# Side-chain changes in a minibinder against TonB

The surface of the energy transducer TonB covered by the binder combined short helices with the loops beside them, and offered hydrophobic side chains, several basic ones and exposed backbone groups. An 80-residue, three-helix minibinder lay across it, mainly through its second and third helices. All structures and binding effects described here were computed, and none was measured.

Target sequence: MPAGKIKLVETSEPEVEEEVASIREVTVPKRKISLSTSKSKKTESKPLISLSGPLAKRKIVKKYSPRYPAWALREGAEGTVSLKFWVSTDGHVKSNIVILKSSGYPELDRAAINALKMWIFEPGSKEEWGILTVIFQLI

Starting binder sequence: SIRARFEAKMRLYLERGKAVTTEDELDRLLDDMMMAYMNLMDEFEQENPEETGAAIEEMREMYDAMNADYEYIYRDFKRR

Computed backbone of the complex, before any changes:
Amino acid sequence: MPAGKIKLVETSEPEVEEEVASIREVTVPKRKISLSTSKSKKTESKPLISLSGPLAKRKIVKKYSPRYPAWALREGAEGTVSLKFWVSTDGHVKSNIVILKSSGYPELDRAAINALKMWIFEPGSKEEWGILTVIFQLI
Amino acid sequence: SIRARFEAKMRLYLERGKAVTTEDELDRLLDDMMMAYMNLMDEFEQENPEETGAAIEEMREMYDAMNADYEYIYRDFKRR
């Protein structure tokens, strides 16, 4: 049973249209809104994040929190995912992220990975590794 | 291109967000939006295996845009 990848998502892709690739720019994207919900609304919950390993000493230029999936909030799904990752000398997270511990929910693991890929660290003299621990919990 | 498909998907979700009337519909729409985004990023990475700074920055731009549209759909619904 290769957990490597079941194409579980064939349902959400088929509707892509032809689209003019090039012309005008964005349609809406001018709102950057930080999350400001209370748990009585249960619409968003910010995972707890910690970083360890050699990269813990390296300055983080920009970090992104994974988004708690709406189904997981609704169903009370929780879990902890631990990811080992490498940062290049230019400060970007490399795509060879390894799951050391799964949360038990592939969608939570994937959300954590997709957020981590966007992080930016201060450039350094060599590639370094770290472990990101992401705790999805409902407070 | 992947970027063009991303832009088309985001427009689709923004439009569908206008028609959502229940919190269950909202939750399903936002979950589907996240899934569609993640699938497109998997494809983008396969097309950009060298992980150039330009490719990574483009992924980051799409991630920022997806998050902004997500919040807009959510806030627009809650404002009704």

Each variant was made from, and compared with, the best design up to that point, called the working design. All changes were in the binder, and target residues are identified as TonB's.

## Variant 1

Ala68 to Val and Tyr70 to Asp were made together in helix 3. Ala68 had only grazed TonB's Arg31, while Tyr70 had rested against TonB's Arg67. Predicted binding was sharply reduced, and no reliable complex emerged. Losing the ring beside the arginine may have mattered, as may placing valine, a poorer helix former, at position 68.

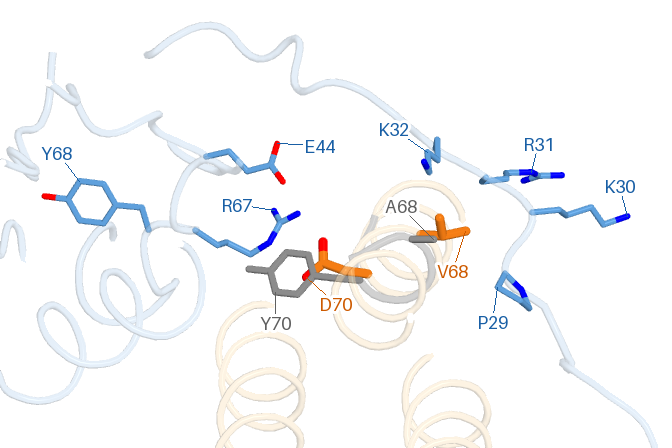
Binder changes Ala68 to Val and Tyr70 to Asp near TonB's Arg31, Arg67 and Tyr68, with old side chains in gray, new ones in orange and target residues in blue. These views use one predicted model apiece and draw its polar contacts as dashes; the text follows the consensus of the predictions, so the two can differ.

## Variant 2

This variant combined Arg5 to Gln in helix 1 with Arg75 to Ile in helix 3. Neither arginine had been in consistent contact with the target. It underperformed badly in silico and could not be placed on TonB with confidence. The contacts offered no explanation.

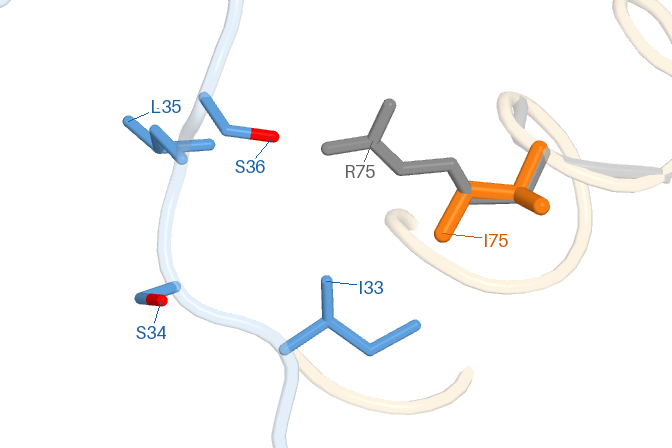
Arg75 to Ile, shown with TonB's Ile33, Ser34, Leu35 and Ser36.

## Variant 3

Arg60 to Gln was a single change in helix 3. The arginine had lain against TonB's Tyr64, Met118 and Ile120, with hydrogen bonds to its His92 and Met118 backbone. The change was expected to reduce affinity greatly, and left the binding mode unresolved. Glutamine may have suited this partly hydrophobic patch poorly, being polar yet lacking arginine's reach.

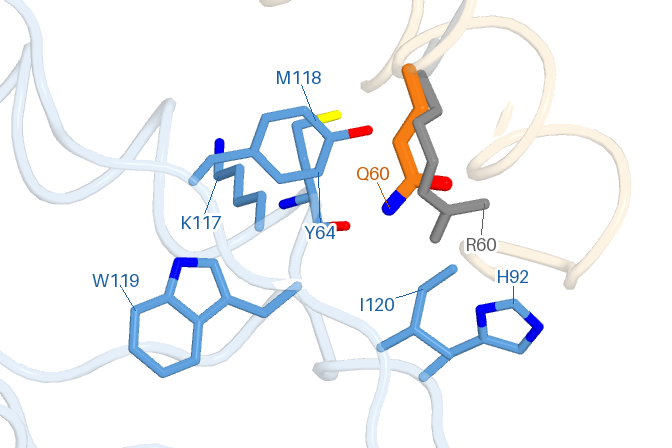
Arg60 to Gln, shown with TonB's Tyr64, His92, Met118 and Ile120.

## Variant 4

Helix 2 received Asp27 to Ile and Asn39 to Asp. Asp27 had touched TonB's Ala70 and formed a salt bridge with its Arg74, and Asn39 had hydrogen-bonded to TonB's Arg110. Predicted binding was improved, and both changes entered the working design.

In a shifted pose, Ile27 packed against TonB's Ala70, Trp71 and Arg74, and Asp39 formed a salt bridge with its Arg110. Binder Tyr74 lost contact with TonB's Thr43. Nonpolar cover for the tryptophan and a charged partner for Arg110 were both plausible gains, but their contributions could not be separated.

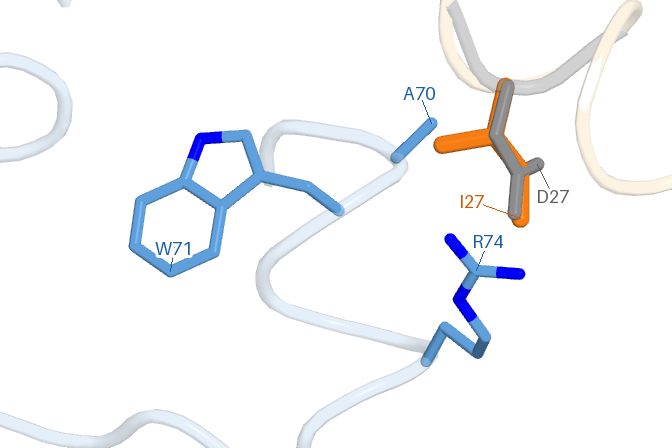
Asp27 to Ile, shown with TonB's Ala70, Trp71 and Arg74.

## Variant 5

Met38 to Phe was made alone in helix 2, where the methionine had met TonB's Arg110 and Asn114 and made a backbone hydrogen bond to that arginine. The variant was expected to be a stronger binder and became the working design.

Phe38 lacked the hydrogen bond but covered TonB's Arg110, Ala111 and Asn114, and the pose adjusted to bring binder Met35 against TonB's Glu107. A broad, rigid ring probably fitted the helix face around the small alanine better than a flexible methionine.

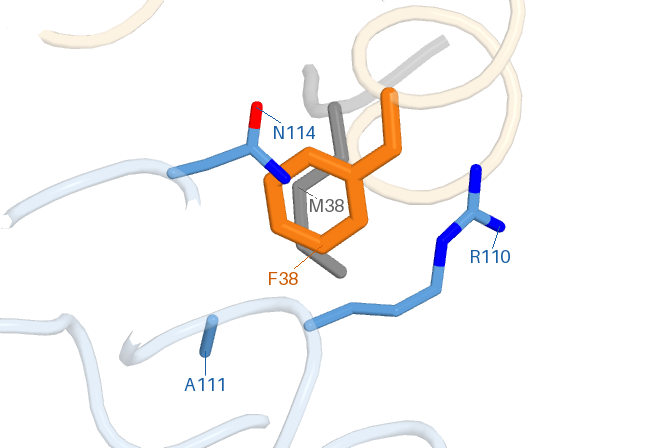
Met38 to Phe, shown with TonB's Arg110, Ala111 and Asn114.

## Variant 6

Tyr74 to Asn and Arg75 to Tyr altered neighbors late in helix 3, neither of which had a stable target contact in the working design. A large reduction in predicted binding followed. The pose moved, but neither new residue engaged TonB, so direct contacts did not account for the loss.

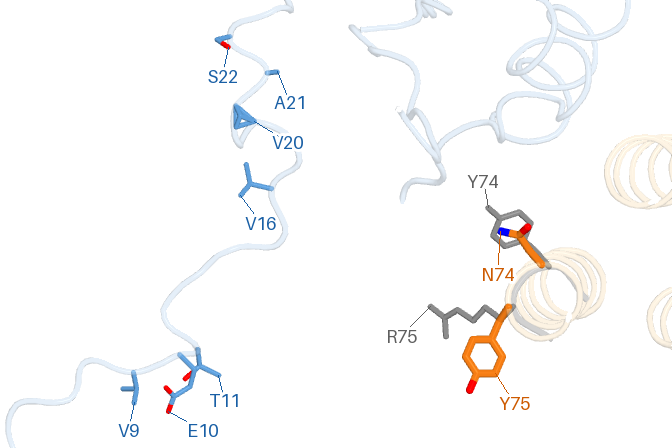
Tyr74 to Asn and Arg75 to Tyr, shown with TonB's Val9, Glu10, Thr11 and Val16.

## Variant 7

Tyr37 to Trp enlarged a helix 2 residue that had just brushed TonB's Asn114. Predicted binding was essentially unchanged, and tyrosine was retained.

Trp37 settled against Asn114 as the pose shifted. Binder Met41 reached TonB's Met118, and binder Asp64 bonded to TonB's Lys62 and Tyr64. However, binder Met35, Ile56 and Met59 lost their respective contacts with TonB's Glu107, His92 and Met118. The gains and losses appeared to cancel.

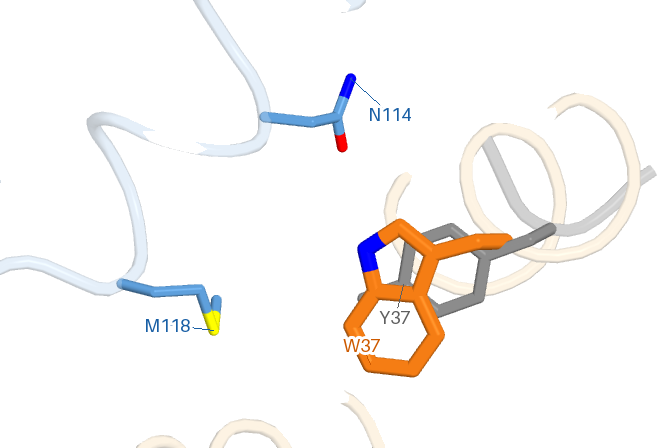
Tyr37 to Trp, shown with TonB's Asn114 and Met118.

## Variant 8

Phe38 to Val in helix 2 was paired with Arg75 to Asn in helix 3. The ring had covered TonB's Arg110, Ala111 and Asn114, whereas Arg75 had no regular partner. The variant was expected to be a much weaker binder.

It adopted a different pose, with Val38 scarcely reaching TonB's Arg110 and Asn114, and Asn75 skimming its Ser40. Valine offered neither the ring's coverage nor a polar group to compensate, although the change at position 75 may also have contributed.

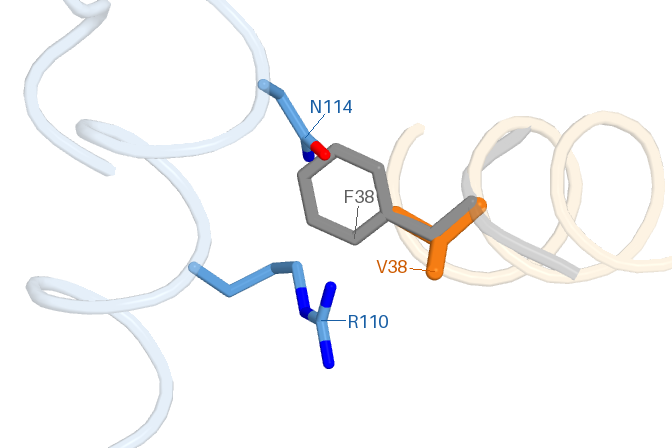
Phe38 to Val, shown with TonB's Arg110 and Asn114.

## Variant 9

Phe38 to Asp replaced the same ring, this time alongside Asp64 to Glu in helix 3, where the aspartate had made only marginal contact with TonB's Tyr64. The variant performed about equally in silico and was not carried forward.

Asp38 hydrogen-bonded to TonB's Asn114. The longer Glu64 formed a salt bridge with TonB's Lys62 and both packed and hydrogen-bonded with its Tyr64. In the shifted pose, binder Tyr63 gained contact with TonB's Asn114, and binder Tyr70 and Tyr74 with its Ala70, while binder Asp31 lost its backbone hydrogen bonds and tryptophan contact. The new interactions may have offset these losses and that of the ring.

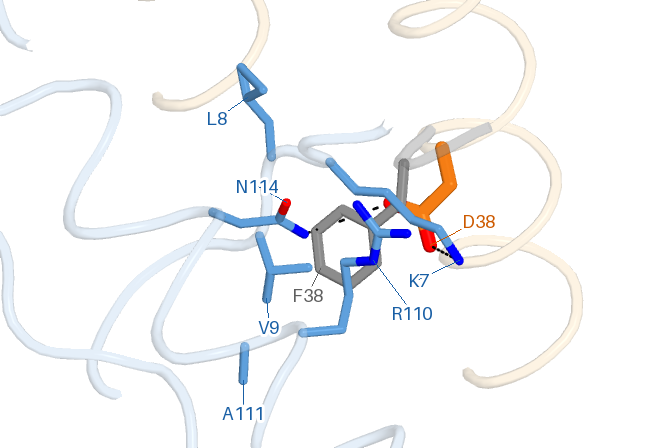
Phe38 to Asp, shown with TonB's Arg110, Ala111 and Asn114.

## Variant 10

Arg60 to Met and Arg75 to Lys were combined in helix 3. Arg60 had packed against TonB's Tyr64, Met118 and Ile120 and hydrogen-bonded to the Met118 backbone, while Arg75 had no persistent contact. The pair was expected to reduce affinity.

Met60 preserved the packing but could not supply the hydrogen bond, and Lys75 found no partner. Binder Glu51 also lost its packing against TonB's Ser95 as the pose moved. These uncompensated losses may have been responsible.

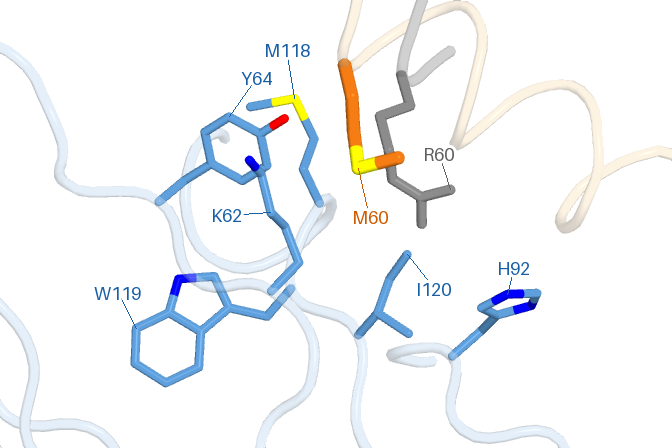
Arg60 to Met, shown with TonB's Tyr64, Met118 and Ile120.

## Variant 11

Glu23 to Gln and Glu45 to Met removed two acids from helix 2. Glu23 had no lasting target contact, but Glu45 had lain along TonB's Lys117 in a salt bridge. Predicted binding was severely reduced, with no dependable pose. Methionine cannot pair with a lysine's charge, making position 45 the likelier, though unproven, cause.

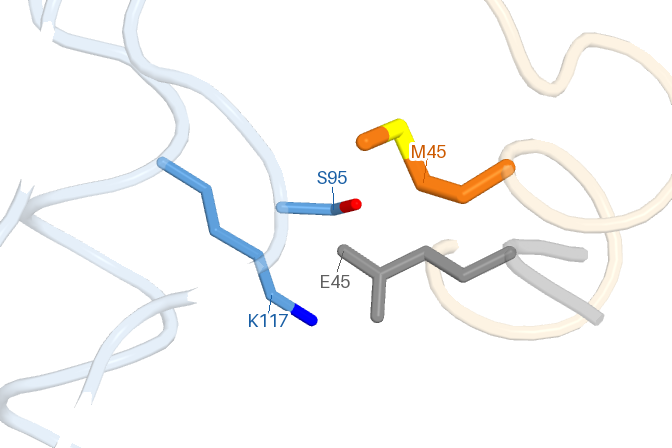
Glu45 to Met, shown with TonB's Ser95 and Lys117.

## Variant 12

Asp24 to Phe in helix 2 accompanied Asp64 to Met in helix 3. Asp24 had formed a salt bridge with TonB's Arg74, and Asp64 had lightly touched its Tyr64. The variant underperformed by a wide margin in silico, and its placement was uncertain. Replacing two acids with hydrophobic residues probably matched this basic surface poorly.

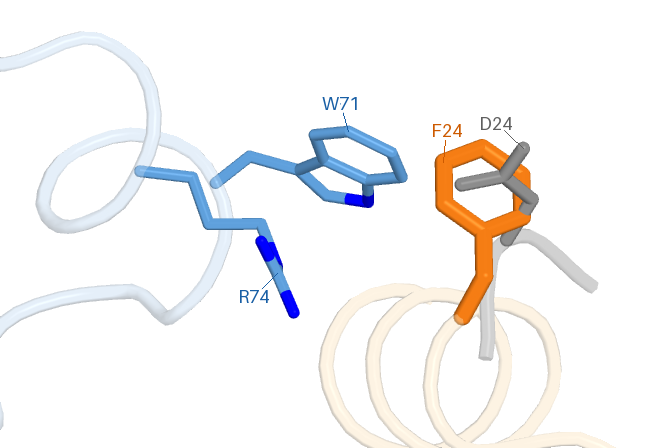
Asp24 to Phe, shown with TonB's Trp71 and Arg74.

## Variant 13

Arg60 to Ala and Lys78 to Arg were made in helix 3. Arg60 had supplied its packing and backbone hydrogen bond around TonB's Met118, and Lys78 had not engaged the target. Predicted binding was roughly unchanged, so the working design stayed as it was.

Ala60 touched only TonB's Tyr64, and Arg78 remained unengaged. The pose shifted, bringing binder Ile56 against TonB's Met118 and letting binder Tyr63 hydrogen-bond to the backbone of TonB's Ser65. Alanine may have left room for neighbors to compensate in a way that glutamine and methionine had not.

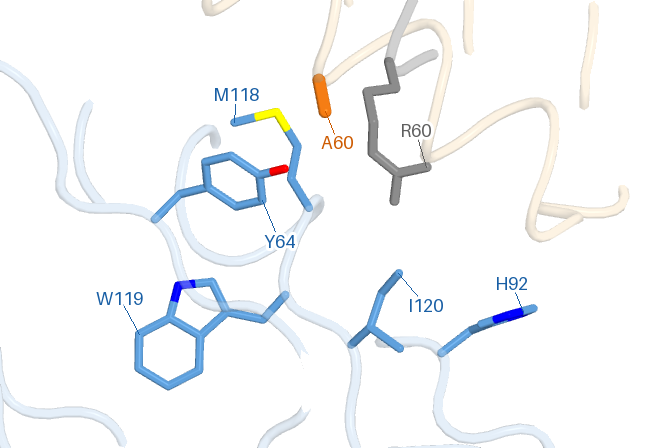
Arg60 to Ala, shown with TonB's Tyr64, Met118 and Ile120.

## Variant 14

Asp31 to Met and Met35 to Lys lay one turn apart in helix 2. Asp31 had contacted TonB's Ala70 and Trp71 and hydrogen-bonded to the backbone of both, while Met35 had leaned on TonB's Glu107. The changes were expected to reduce affinity markedly, and no credible pose was obtained. Methionine could not replace the aspartate's hydrogen bonds, and the lysine may have been repelled by TonB's nearby Arg110.

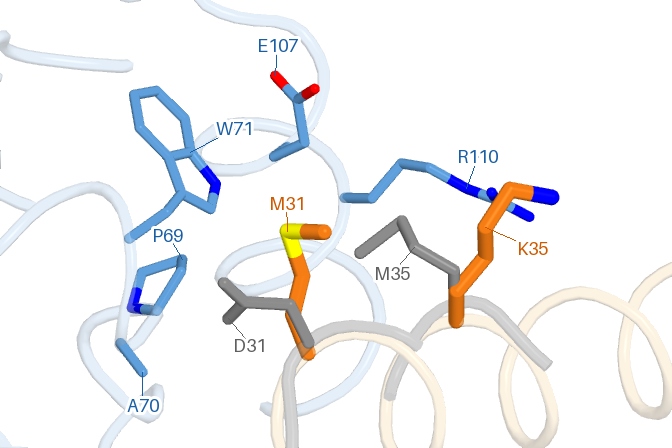
Asp31 to Met and Met35 to Lys, shown with TonB's Ala70, Trp71, Glu107 and Arg110.

## Variant 15

Asp39 to Val in helix 2 was joined by Tyr70 to Leu in helix 3. The old residues had provided a salt bridge to TonB's Arg110 and packing against its Arg67, respectively. This variant was expected to be a far weaker binder and had no well-defined pose. Each arginine lost a suitable partner, an acid or an aromatic ring, and either loss could have mattered.

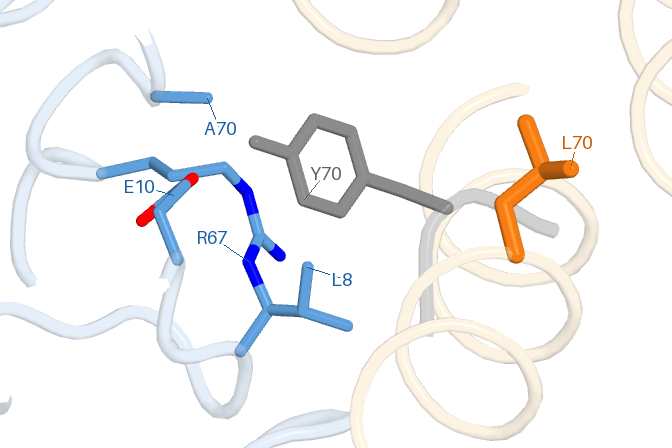
Tyr70 to Leu, shown with TonB's Arg67 and Ala70.

## Variant 16

Ala65 to Ile and Glu71 to Asp were both in helix 3. Ala65 had no sustained target contact, and Glu71 had only glanced off TonB's Ile23, Arg24 and Arg67. The variant outperformed the working design in silico and replaced it.

With a shift in pose, Asp71 formed a salt bridge with TonB's Arg67, while Ile65 stayed clear of the target. The shorter acid may have positioned its charge better, though an indirect effect of the isoleucine could not be excluded.

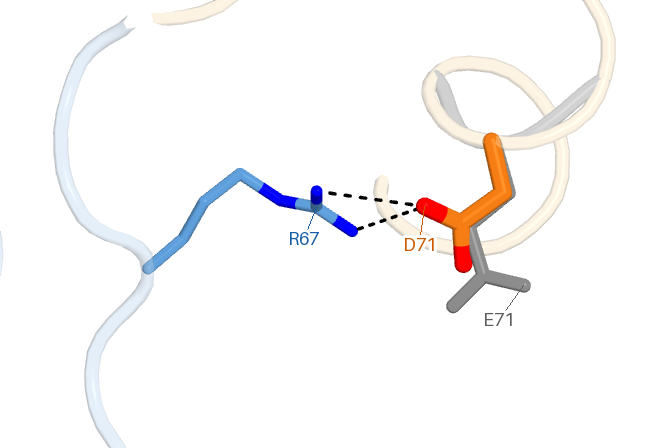
Glu71 to Asp, shown with TonB's Arg67.

## Variant 17

Thr21 to Lys, in a loop without steady target contact, was combined with Arg60 to Ile in helix 3. Arg60 had still spanned TonB's Tyr64, Met118 and Ile120 and bonded to the Met118 backbone. Predicted binding was reduced.

Lys21 made no contact, and Ile60 kept only the packing against TonB's Tyr64 and Met118. In the altered pose, binder Asp42 paired with TonB's Lys117 and binder Ile56 reached its Ile120. Binder Tyr63 bonded to TonB's Ser65 backbone but left its Ala115. These rearrangements apparently compensated less fully than those seen with alanine.

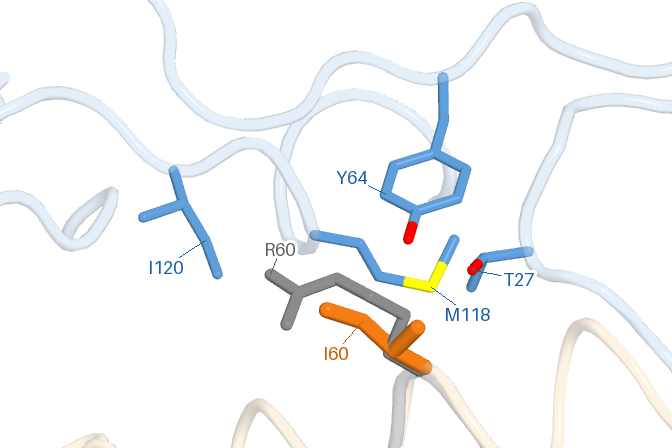
Arg60 to Ile, shown with TonB's Tyr64, Met118 and Ile120.

## The final design and what the predictions favored

Variant 16 was the best design overall, carrying Asp27 to Ile, Met38 to Phe, Asn39 to Asp, Ala65 to Ile and Glu71 to Asp. Its interface was modelled with confidence, and it was expected to be a much stronger binder than the starting design.

Final binder sequence: SIRARFEAKMRLYLERGKAVTTEDELIRLLDDMMMAYFDLMDEFEQENPEETGAAIEEMREMYDIMNADYDYIYRDFKRR

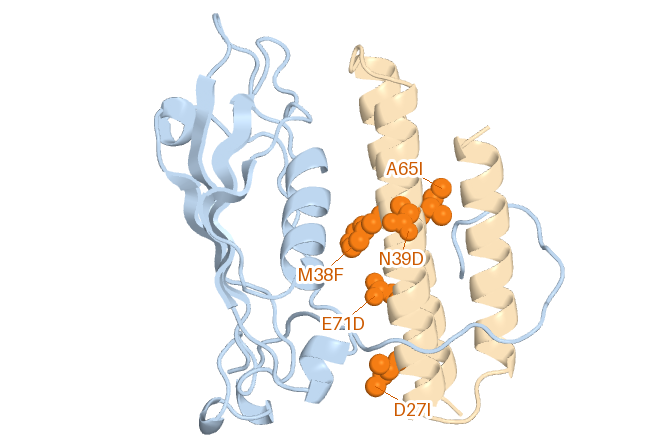
The final complex, with TonB in pale blue, the binder in pale orange and side chains that differ from the start as orange spheres.

The predictions favored acids facing TonB's basic residues: binder position 24 for Arg74, 39 and 42 for Arg110, 45 for Lys117 and 71 for Arg67. They also favored keeping binder Asp31 at the backbone of TonB's Ala70 and Trp71. Binder Glu51 provided another backbone hydrogen bond, at TonB's Ser95.

Among these polar contacts, the favored packing came from binder Ile27 beside TonB's Trp71, Phe38 over its Ala111 and Tyr70 against its Arg67, with binder Met59 and Tyr63 covering TonB's Met118. Only the phenylalanine's benefit was isolated, and aspartate there broke even when accompanied by Glu64. Position 60 favored arginine, which combined packing with a backbone hydrogen bond, although a variant with alanine performed comparably.

The predictions argued against glutamine, methionine or isoleucine at position 60, valine at 38, replacing Tyr70, and exchanging interface acids at 24, 31, 39 or 45 for hydrophobic residues. They also counseled caution at Arg75, since every variant altering it fared worse despite its lack of steady contacts. Apart from glutamine at 60, all these warnings rested on paired changes.